A binder for this site on a MoaD family protein from Syntrophomonadaceae faced a mixed chemical problem: covering methionines and phenylalanines on the strands, accommodating positive charges on a helix, and holding a glycine-rich tail that offered plenty of backbone but few side chains.

The target sequence: MKVLFFATLRKVTGCTETEVHGPADLEGVLRELGARYGSAFKEKVFPDGQLSRDVMVMINGHAVEHLGGSKAVVNEDDTIAIFPRLAGG

The starting nanobody, numbered sequentially along the chain rather than by an antibody scheme: QVQLVETGGGLVQAGGSLRLSCVASGGTDSISATGWFRQAPGKERDFVAGIIFFFDYPYYQDSVKGRFTISRDNAKNTVYLQMNSLKPEDTAVYYCKAEVGLGGPFLTSGYVWGRGTLVTVSS

Structure prediction before any mutation:
């Protein structure tokens, strides 16, 4: 599956996109991405192993809150997009 | 480089409607998201609504869901906030904020704010 990074997450990962293969749910994808990109990614996206409320995750244009959150099913030809929410300022 | 200008603020009676516009200029191809924030006198600046350009996906603070609609006209580089069923509690200065790419070798990004537009809702 393809993973797209937006906004400040591009700075954290150093890329606009990557690929992940094998995991069957979003949690597995995030664990692999955490292993690739380290603590800055983990703290921003899934602190303490839970999906942060400071990001939005979409699978094929659908917000994961409607798909089971971190247990949302993923397929190898899915597109996953990760956005930081706009923070107050 | 990127500049944002808010328009459409004014005085309106409770129950009324206003439409705010956030017009972007300069380097606008680098904008990935735009949102509206508001600040009432003596309060912190609070998020109201945002739109993510890649999927054209709107999202809202709970207190405005069903009353406010964020939308976008890409041809005009404009993001709108339609505010219906306005309440005196909606009185604030409204700011737009954009996420922009700043360029450079490490895919950097930053934020740009508009100067704000005043919305006053009378009872």
């Amino acid at each position: 599956m393809k993973v797209l990074f937006f906004a400040t997450l591009r700075k954290v990962t150093g890329c606009t996109e990557t690929e992940v293969h094998g995991p069957a749910d979003l949690e597995g994808v995030l664990r692999e991405l955490g292993a690739r990109y380290g603590s800055a990614f983990k703290e921003k996206v899934f602190p303490d192993g839970q999906l942060s409320r400071d990001v939005m995750v979409m699978i094929n244009g659908h917000a994961v809150e409607h798909l089971g959150g971190s247990k949302a099913v993923v397929n190898e030809d899915d597109t996953i997009a990760i956005f930081p929410r706009l923070a107050g300022g | 480089q990127v500049q944002l200008v808010e328009t459409g603020g004014g005085l309106v009676q409770a129950g009324g409607s206003l439409r705010l516009s956030c017009v972007a200029s300069g380097g606008t191809d680098s904008i990935s998201a735009t949102g509206w924030f508001r600040q009432a006198p003596g309060k912190e600046r609070d998020f109201v609504a945002g739109i993510i350009f890649f999927f054209d996906y709107p999202y809202y603070q709970d207190s405005v869901k069903g009353r406010f609609t964020i939308s976008r006209d890409n041809a005009k580089n404009t993001v709108y906030l339609q505010m219906n069923s306005l309440k005196p509690e909606d009185t604030a200065v409204y700011y737009c904020k954009a996420e922009v790419g700043l360029g450079g070798p490490f895919l950097t990004s930053g934020y740009v704010w508009g100067r704000g537009t005043l919305v006053t809702v009378s009872s």

All structures and mutation effects here came from computation, not measurement.

## Variant 1: A hydroxyl in CDR2

Mutating F to Y at position 55 increased predicted affinity. The ring stayed against target M58, G61 and F83 but left A81. Elsewhere, binder K97 gained a hydrogen bond to the target's L86 backbone, so the benefit may have been indirect. This became the working design.

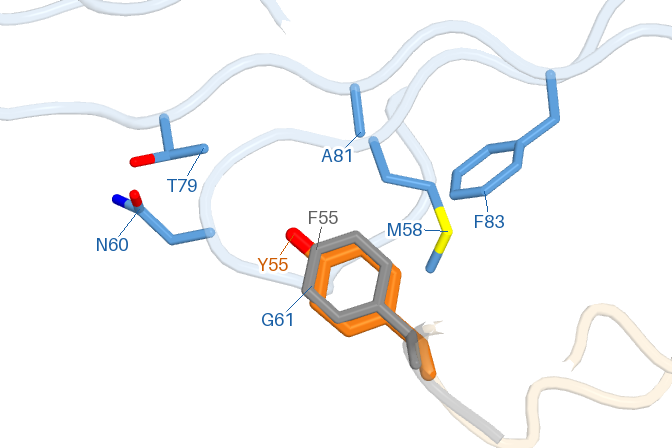
F to Y at position 55 near target M58, G61 and F83, with the old side chain gray, the new one orange and target residues blue. Each close-up shows one of several predicted models, with close polar atoms joined by dashes; some don't hold up in repeat predictions, and the text doesn't count them.

## Variant 2: Two phenylalanines

With G to F at position 35 and K to F at position 97, computed binding fell sharply. Both original residues lay beside target L86, and phenylalanine could not replace lysine's hydrogen bond. Crowding was also plausible, but no reliable complex emerged to inspect.

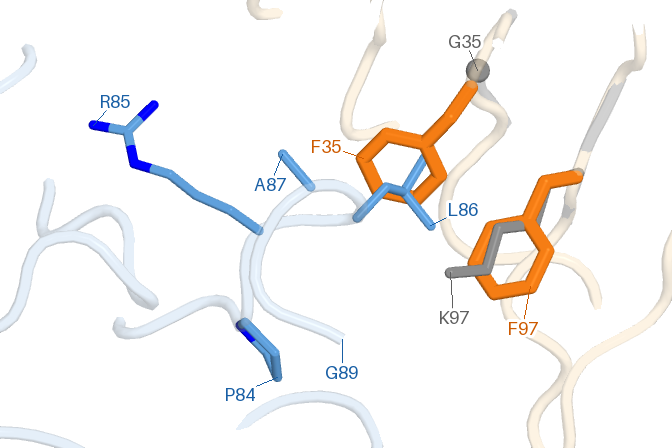
G to F at position 35 and K to F at position 97, overlaid on the earlier pose near target R85, L86 and A87.

## Variant 3: A larger ring

Changing Y to W at position 57 was computed to be strongly unfavorable. Tyrosine had rested against target M56, M58 and A63. The variant could not be placed with confidence, perhaps because the larger indole did not fit that arrangement.

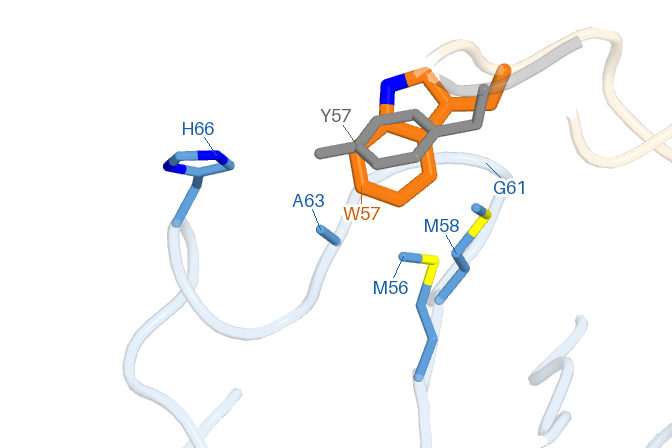
Y to W at position 57 beside target M56, M58 and A63.

## Variant 4: An acid and an isomer

Predicted affinity decreased with Y to E at position 55 and L to I at position 107. Glutamate kept target G61 but lost M58 and F83, nonpolar partners ill suited to a charge. Isoleucine only grazed target R10, where leucine had covered R10, G14 and C15. Either loss could have mattered.

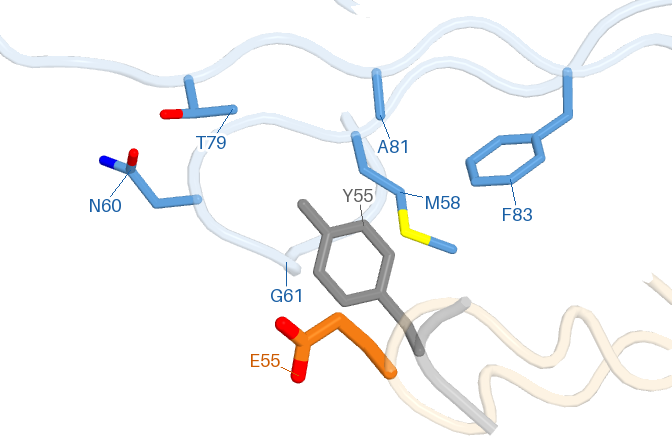
Y to E at position 55 near target M58, G61 and F83.

## Variant 5: Bulk in CDR1 and CDR3

Combining S to I at position 32, E to Y at position 99 and S to W at position 109 was expected to give a much weaker binder. All three original residues bordered target A7, and binder S109 hydrogen-bonded to the target's T8 backbone. The replacements may have overfilled this corner, though their placement was uncertain.

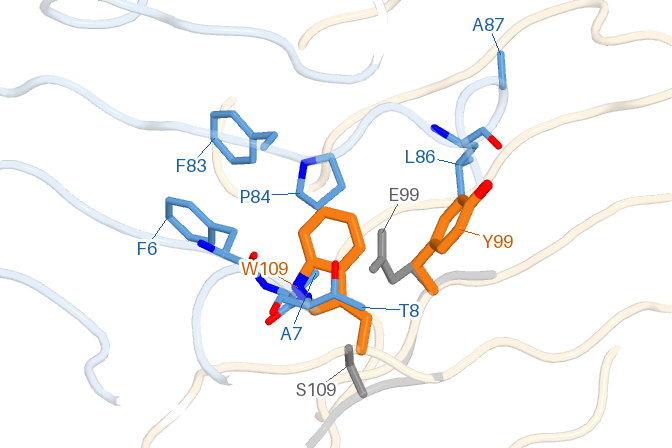
E to Y at position 99 and S to W at position 109, overlaid on the earlier pose near target A7 and T8.

## Variant 6: Conservative swaps

S to T at position 32, T to S at position 34 and Y to F at position 59 sent computed binding far down, leaving no dependable pose. Binder S32 and T34 had made only glancing contacts, whereas Y59 had touched target M56 and hydrogen-bonded to the L86 backbone. Losing its hydroxyl was one possible cause.

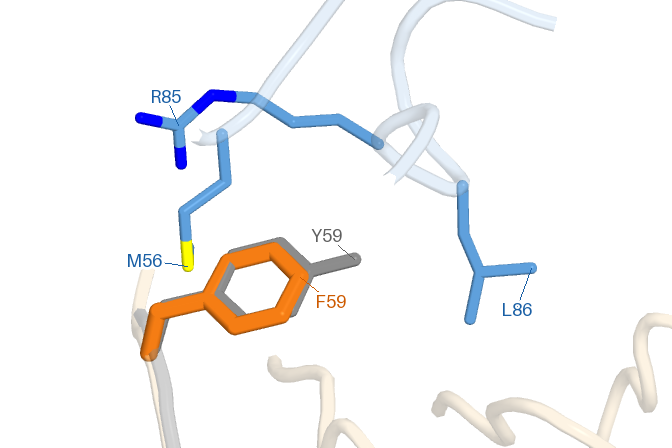
Y to F at position 59, overlaid on the earlier pose near target M56 and L86.

## Variant 7: Small polar side chains

Together, S to D at position 32 and G to S at position 101 raised predicted affinity. Serine hydrogen-bonded to target R10, where glycine had lacked a steady partner. Position 32 shifted its light contact from target A7 to R10, plausibly adding charge attraction. Both mutations were kept.

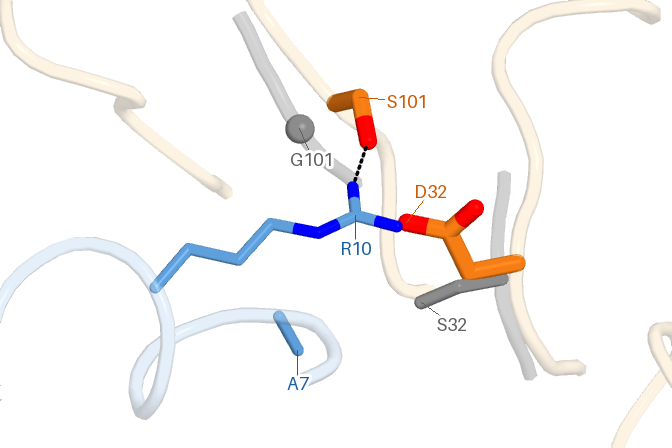
S to D at position 32 and G to S at position 101 beside target A7 and R10.

## Variant 8: Three hydrophobic replacements

Computed binding went up with I to L at position 52, Y to W at position 57 and E to I at position 99, and all three entered the working design.

The nanobody shifted its pose. Its L52 traded target M56 for F6 while keeping F83. Tryptophan left target M56 and A63 to spread across M58, N60, G61, T79 and A81. Position 99 moved from target A7 to L86, a natural partner for isoleucine. Binder D32 also settled against target F6 and A7, hydrogen-bonding to the latter's backbone. Since tryptophan alone had been strongly unfavorable, its fit apparently depended on the accompanying changes.

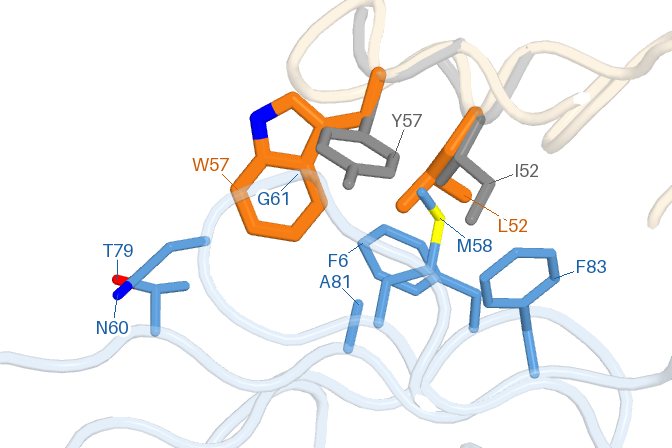
I to L at position 52 and Y to W at position 57 near target F6, M58 and F83, with the old binder overlaid on the new pose.

## Variant 9: Leucine in CDR3

Mutating F to L at position 106 lowered predicted affinity. The ring had spanned target R10, G14, C15 and T16, while leucine merely brushed K11. The backbone hydrogen bond from binder P105 to target R10 also disappeared, suggesting that the broad ring helped seat this loop.

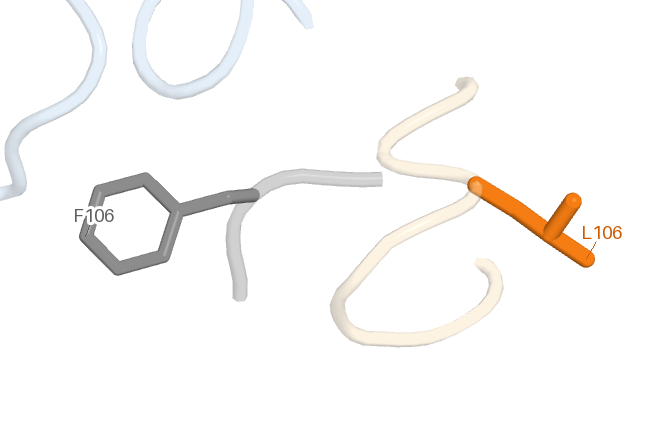
F to L at position 106, with the old binder overlaid on the new pose and no target residue close enough to draw.

## Variant 10: Aromatics in two loops

The pairing of P to W at position 58 and S to F at position 109 was computed to be highly unfavorable. Proline had only skimmed target M58 and G61, while serine had touched target A7 and bonded to the T8 backbone. No trustworthy pose remained, but altered loop shape or the missing hydroxyl could have contributed.

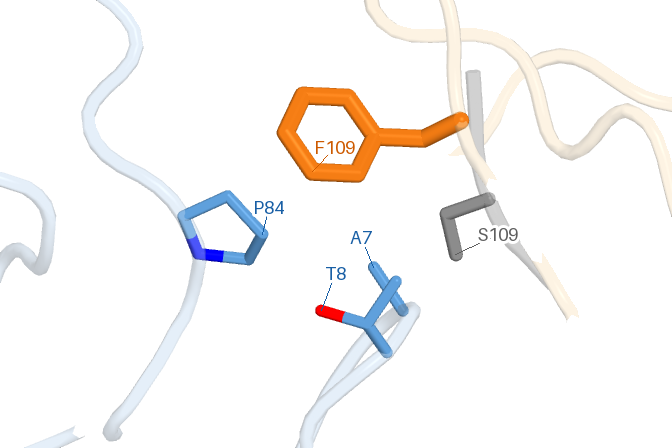
S to F at position 109 near target A7, T8 and P84.

## Variant 11: Tyrosine and leucine

Predicted affinity dropped steeply after W to Y at position 57 and P to L at position 105. Tyrosine reached only target M56 and M58, giving up the indole's wider coverage. Leucine met target G14 and C15 instead of R10, and the salt bridge from binder D32 to that arginine broke. Two patches were thus disturbed at once.

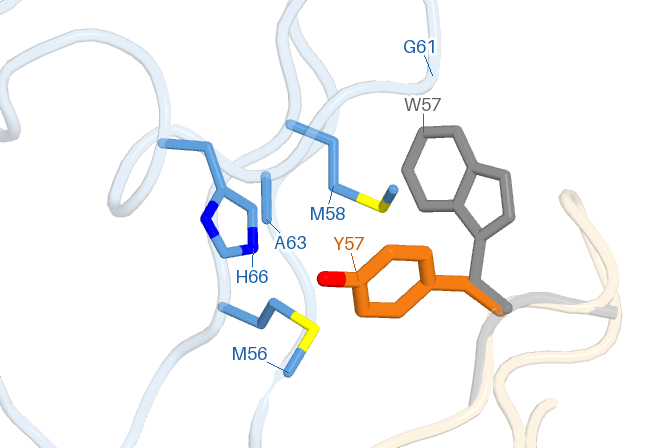
W to Y at position 57 near target M56 and M58, with the old binder overlaid on the new pose.

## Variant 12: Replacing glycine and proline

A far weaker binder was expected from G to H at position 35 with P to A at position 105. Histidine may have crowded target L86, which glycine had just reached, and alanine may have loosened the loop at target R10. The modelled complex was too uncertain to tell.

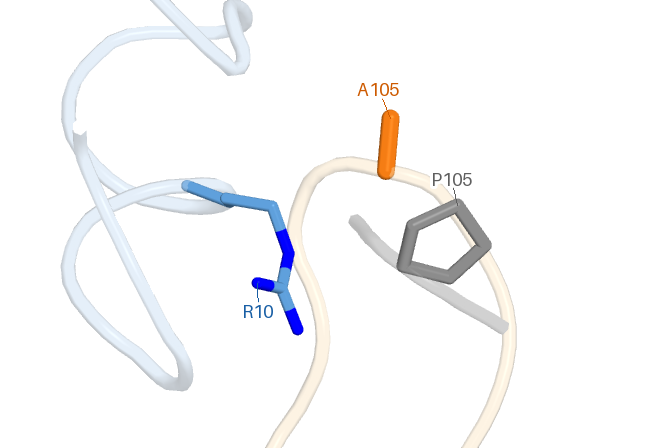
P to A at position 105, overlaid on the earlier pose beside target R10.

## Variant 13: From rings to branches

F to L at position 54 and F to I at position 106 greatly reduced computed binding. Position 54 kept target F6 but lost L4, and position 106 let go of the target's R10 patch entirely. The smaller side chains probably lacked the rings' reach and flat faces.

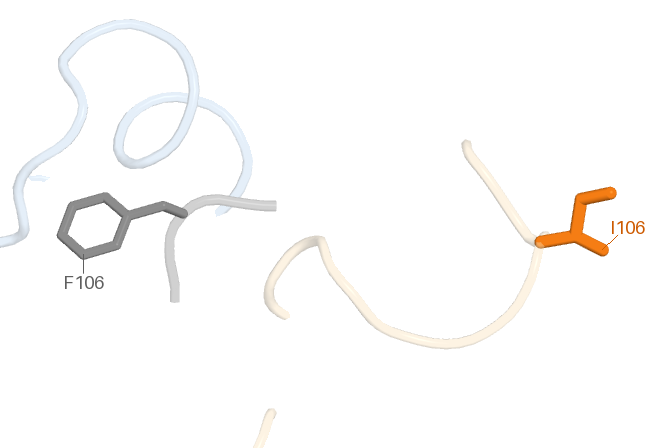
F to I at position 106, with the old binder overlaid on the new pose and no target residue within drawing range.

## Variant 14: Removing polar groups

Changing D to F at position 32 and Y to F at position 111 caused a large decrease in predicted affinity, and no convincing pose emerged. Aspartate had paired with target R10 and the A7 backbone, while tyrosine had hydrogen-bonded to the target's R85 backbone. Phenylalanine side chains could supply none of these bonds.

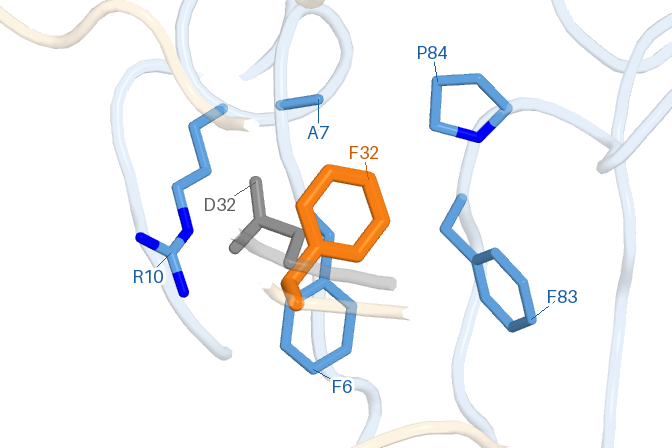
D to F at position 32 near target F6, A7 and R10.

## Variant 15: At the margins

T to A at position 34 with G to E at position 110 was computed to be favorable, and both were carried forward. Position 34 still only grazed target L86, position 110 still had no steady partner, and binder P105 lost its hydrogen bond to target R10. The contacts did not explain the gain.

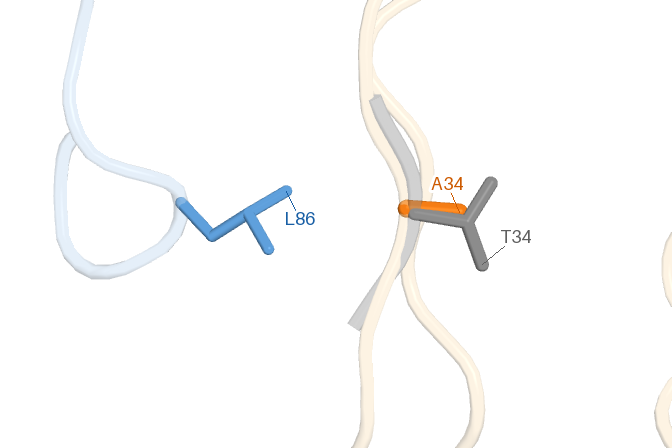
T to A at position 34 beside target L86.

## Variant 16: Two reversions

Computed binding went down sharply with W to Y at position 57 and I to E at position 99. The pose shifted, returning tyrosine to target M56, M58 and A63, while position 99 left target L86 for A7. Binder D32 lost its hydrogen bond to target A7. This suggested that W57, I99 or both sustained the nanobody's newer orientation.

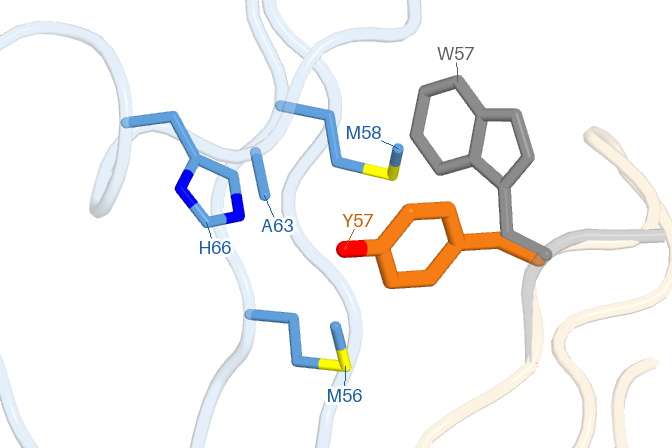
W to Y at position 57 near target M56, M58 and A63, with the old binder overlaid on the new pose.

## Variant 17: Serine in CDR2

Mutating G to S at position 50 left predicted affinity essentially unchanged. Either residue just brushed target L86. Binder Y59 exchanged target M58 and F83 for A63 and a hydrogen bond to E65, perhaps an even trade. The mutation was not kept.

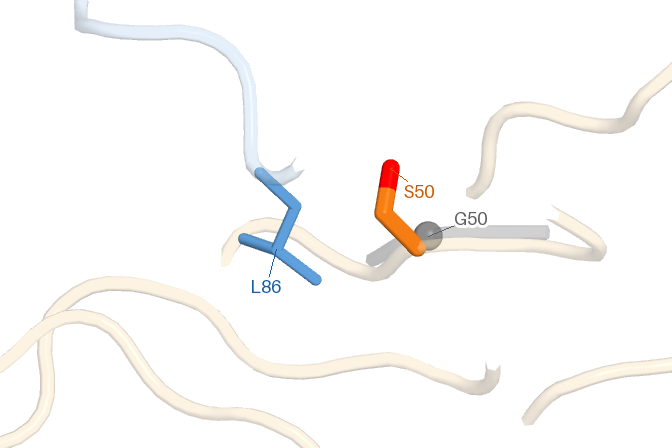
G to S at position 50 beside target L86.

## What the predictions favored

Variant 15 was the best overall, with a confidently modelled interface, and was expected to be a much stronger binder than the starting nanobody.

Its sequence: QVQLVETGGGLVQAGGSLRLSCVASGGTDSIDAAGWFRQAPGKERDFVAGILFFYDWPYYQDSVKGRFTISRDNAKNTVYLQMNSLKPEDTAVYYCKAIVSLGGPFLTSEYVWGRGTLVTVSS

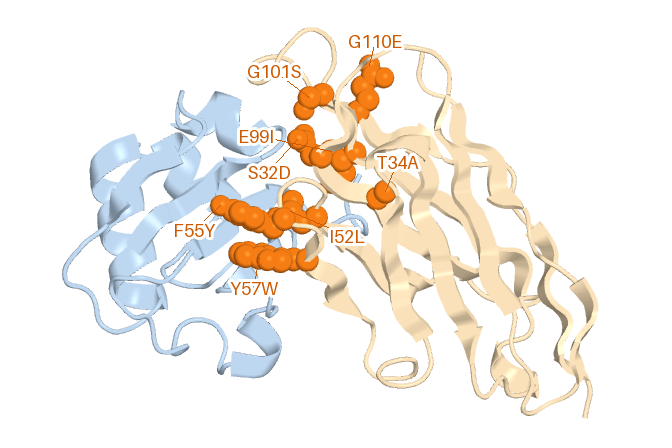
The final complex, with the target pale blue, the binder pale orange and side chains that differ from the start as orange spheres.

Over the target's strands, the predictions favored broad hydrophobic coverage from binder L52, F54, Y55, W57 and Y59, with tryptophan favored only in the company of L52 and I99. Around target A7 and R10, they favored an acid at binder position 32, small polar residues at 101 and 109, proline at 105 and an aromatic ring at 106. The target's tail was held by nonpolar packing from binder F37, F47 and I99, and by hydrogen bonds from K97 and Y111.

The clearest change to avoid was trading the ring at 106 for a branched side chain. Evidence from combined mutations also argued against bulk at 35 or 109, an acid at 55, and stripping the polar groups that bonded to the target's backbone.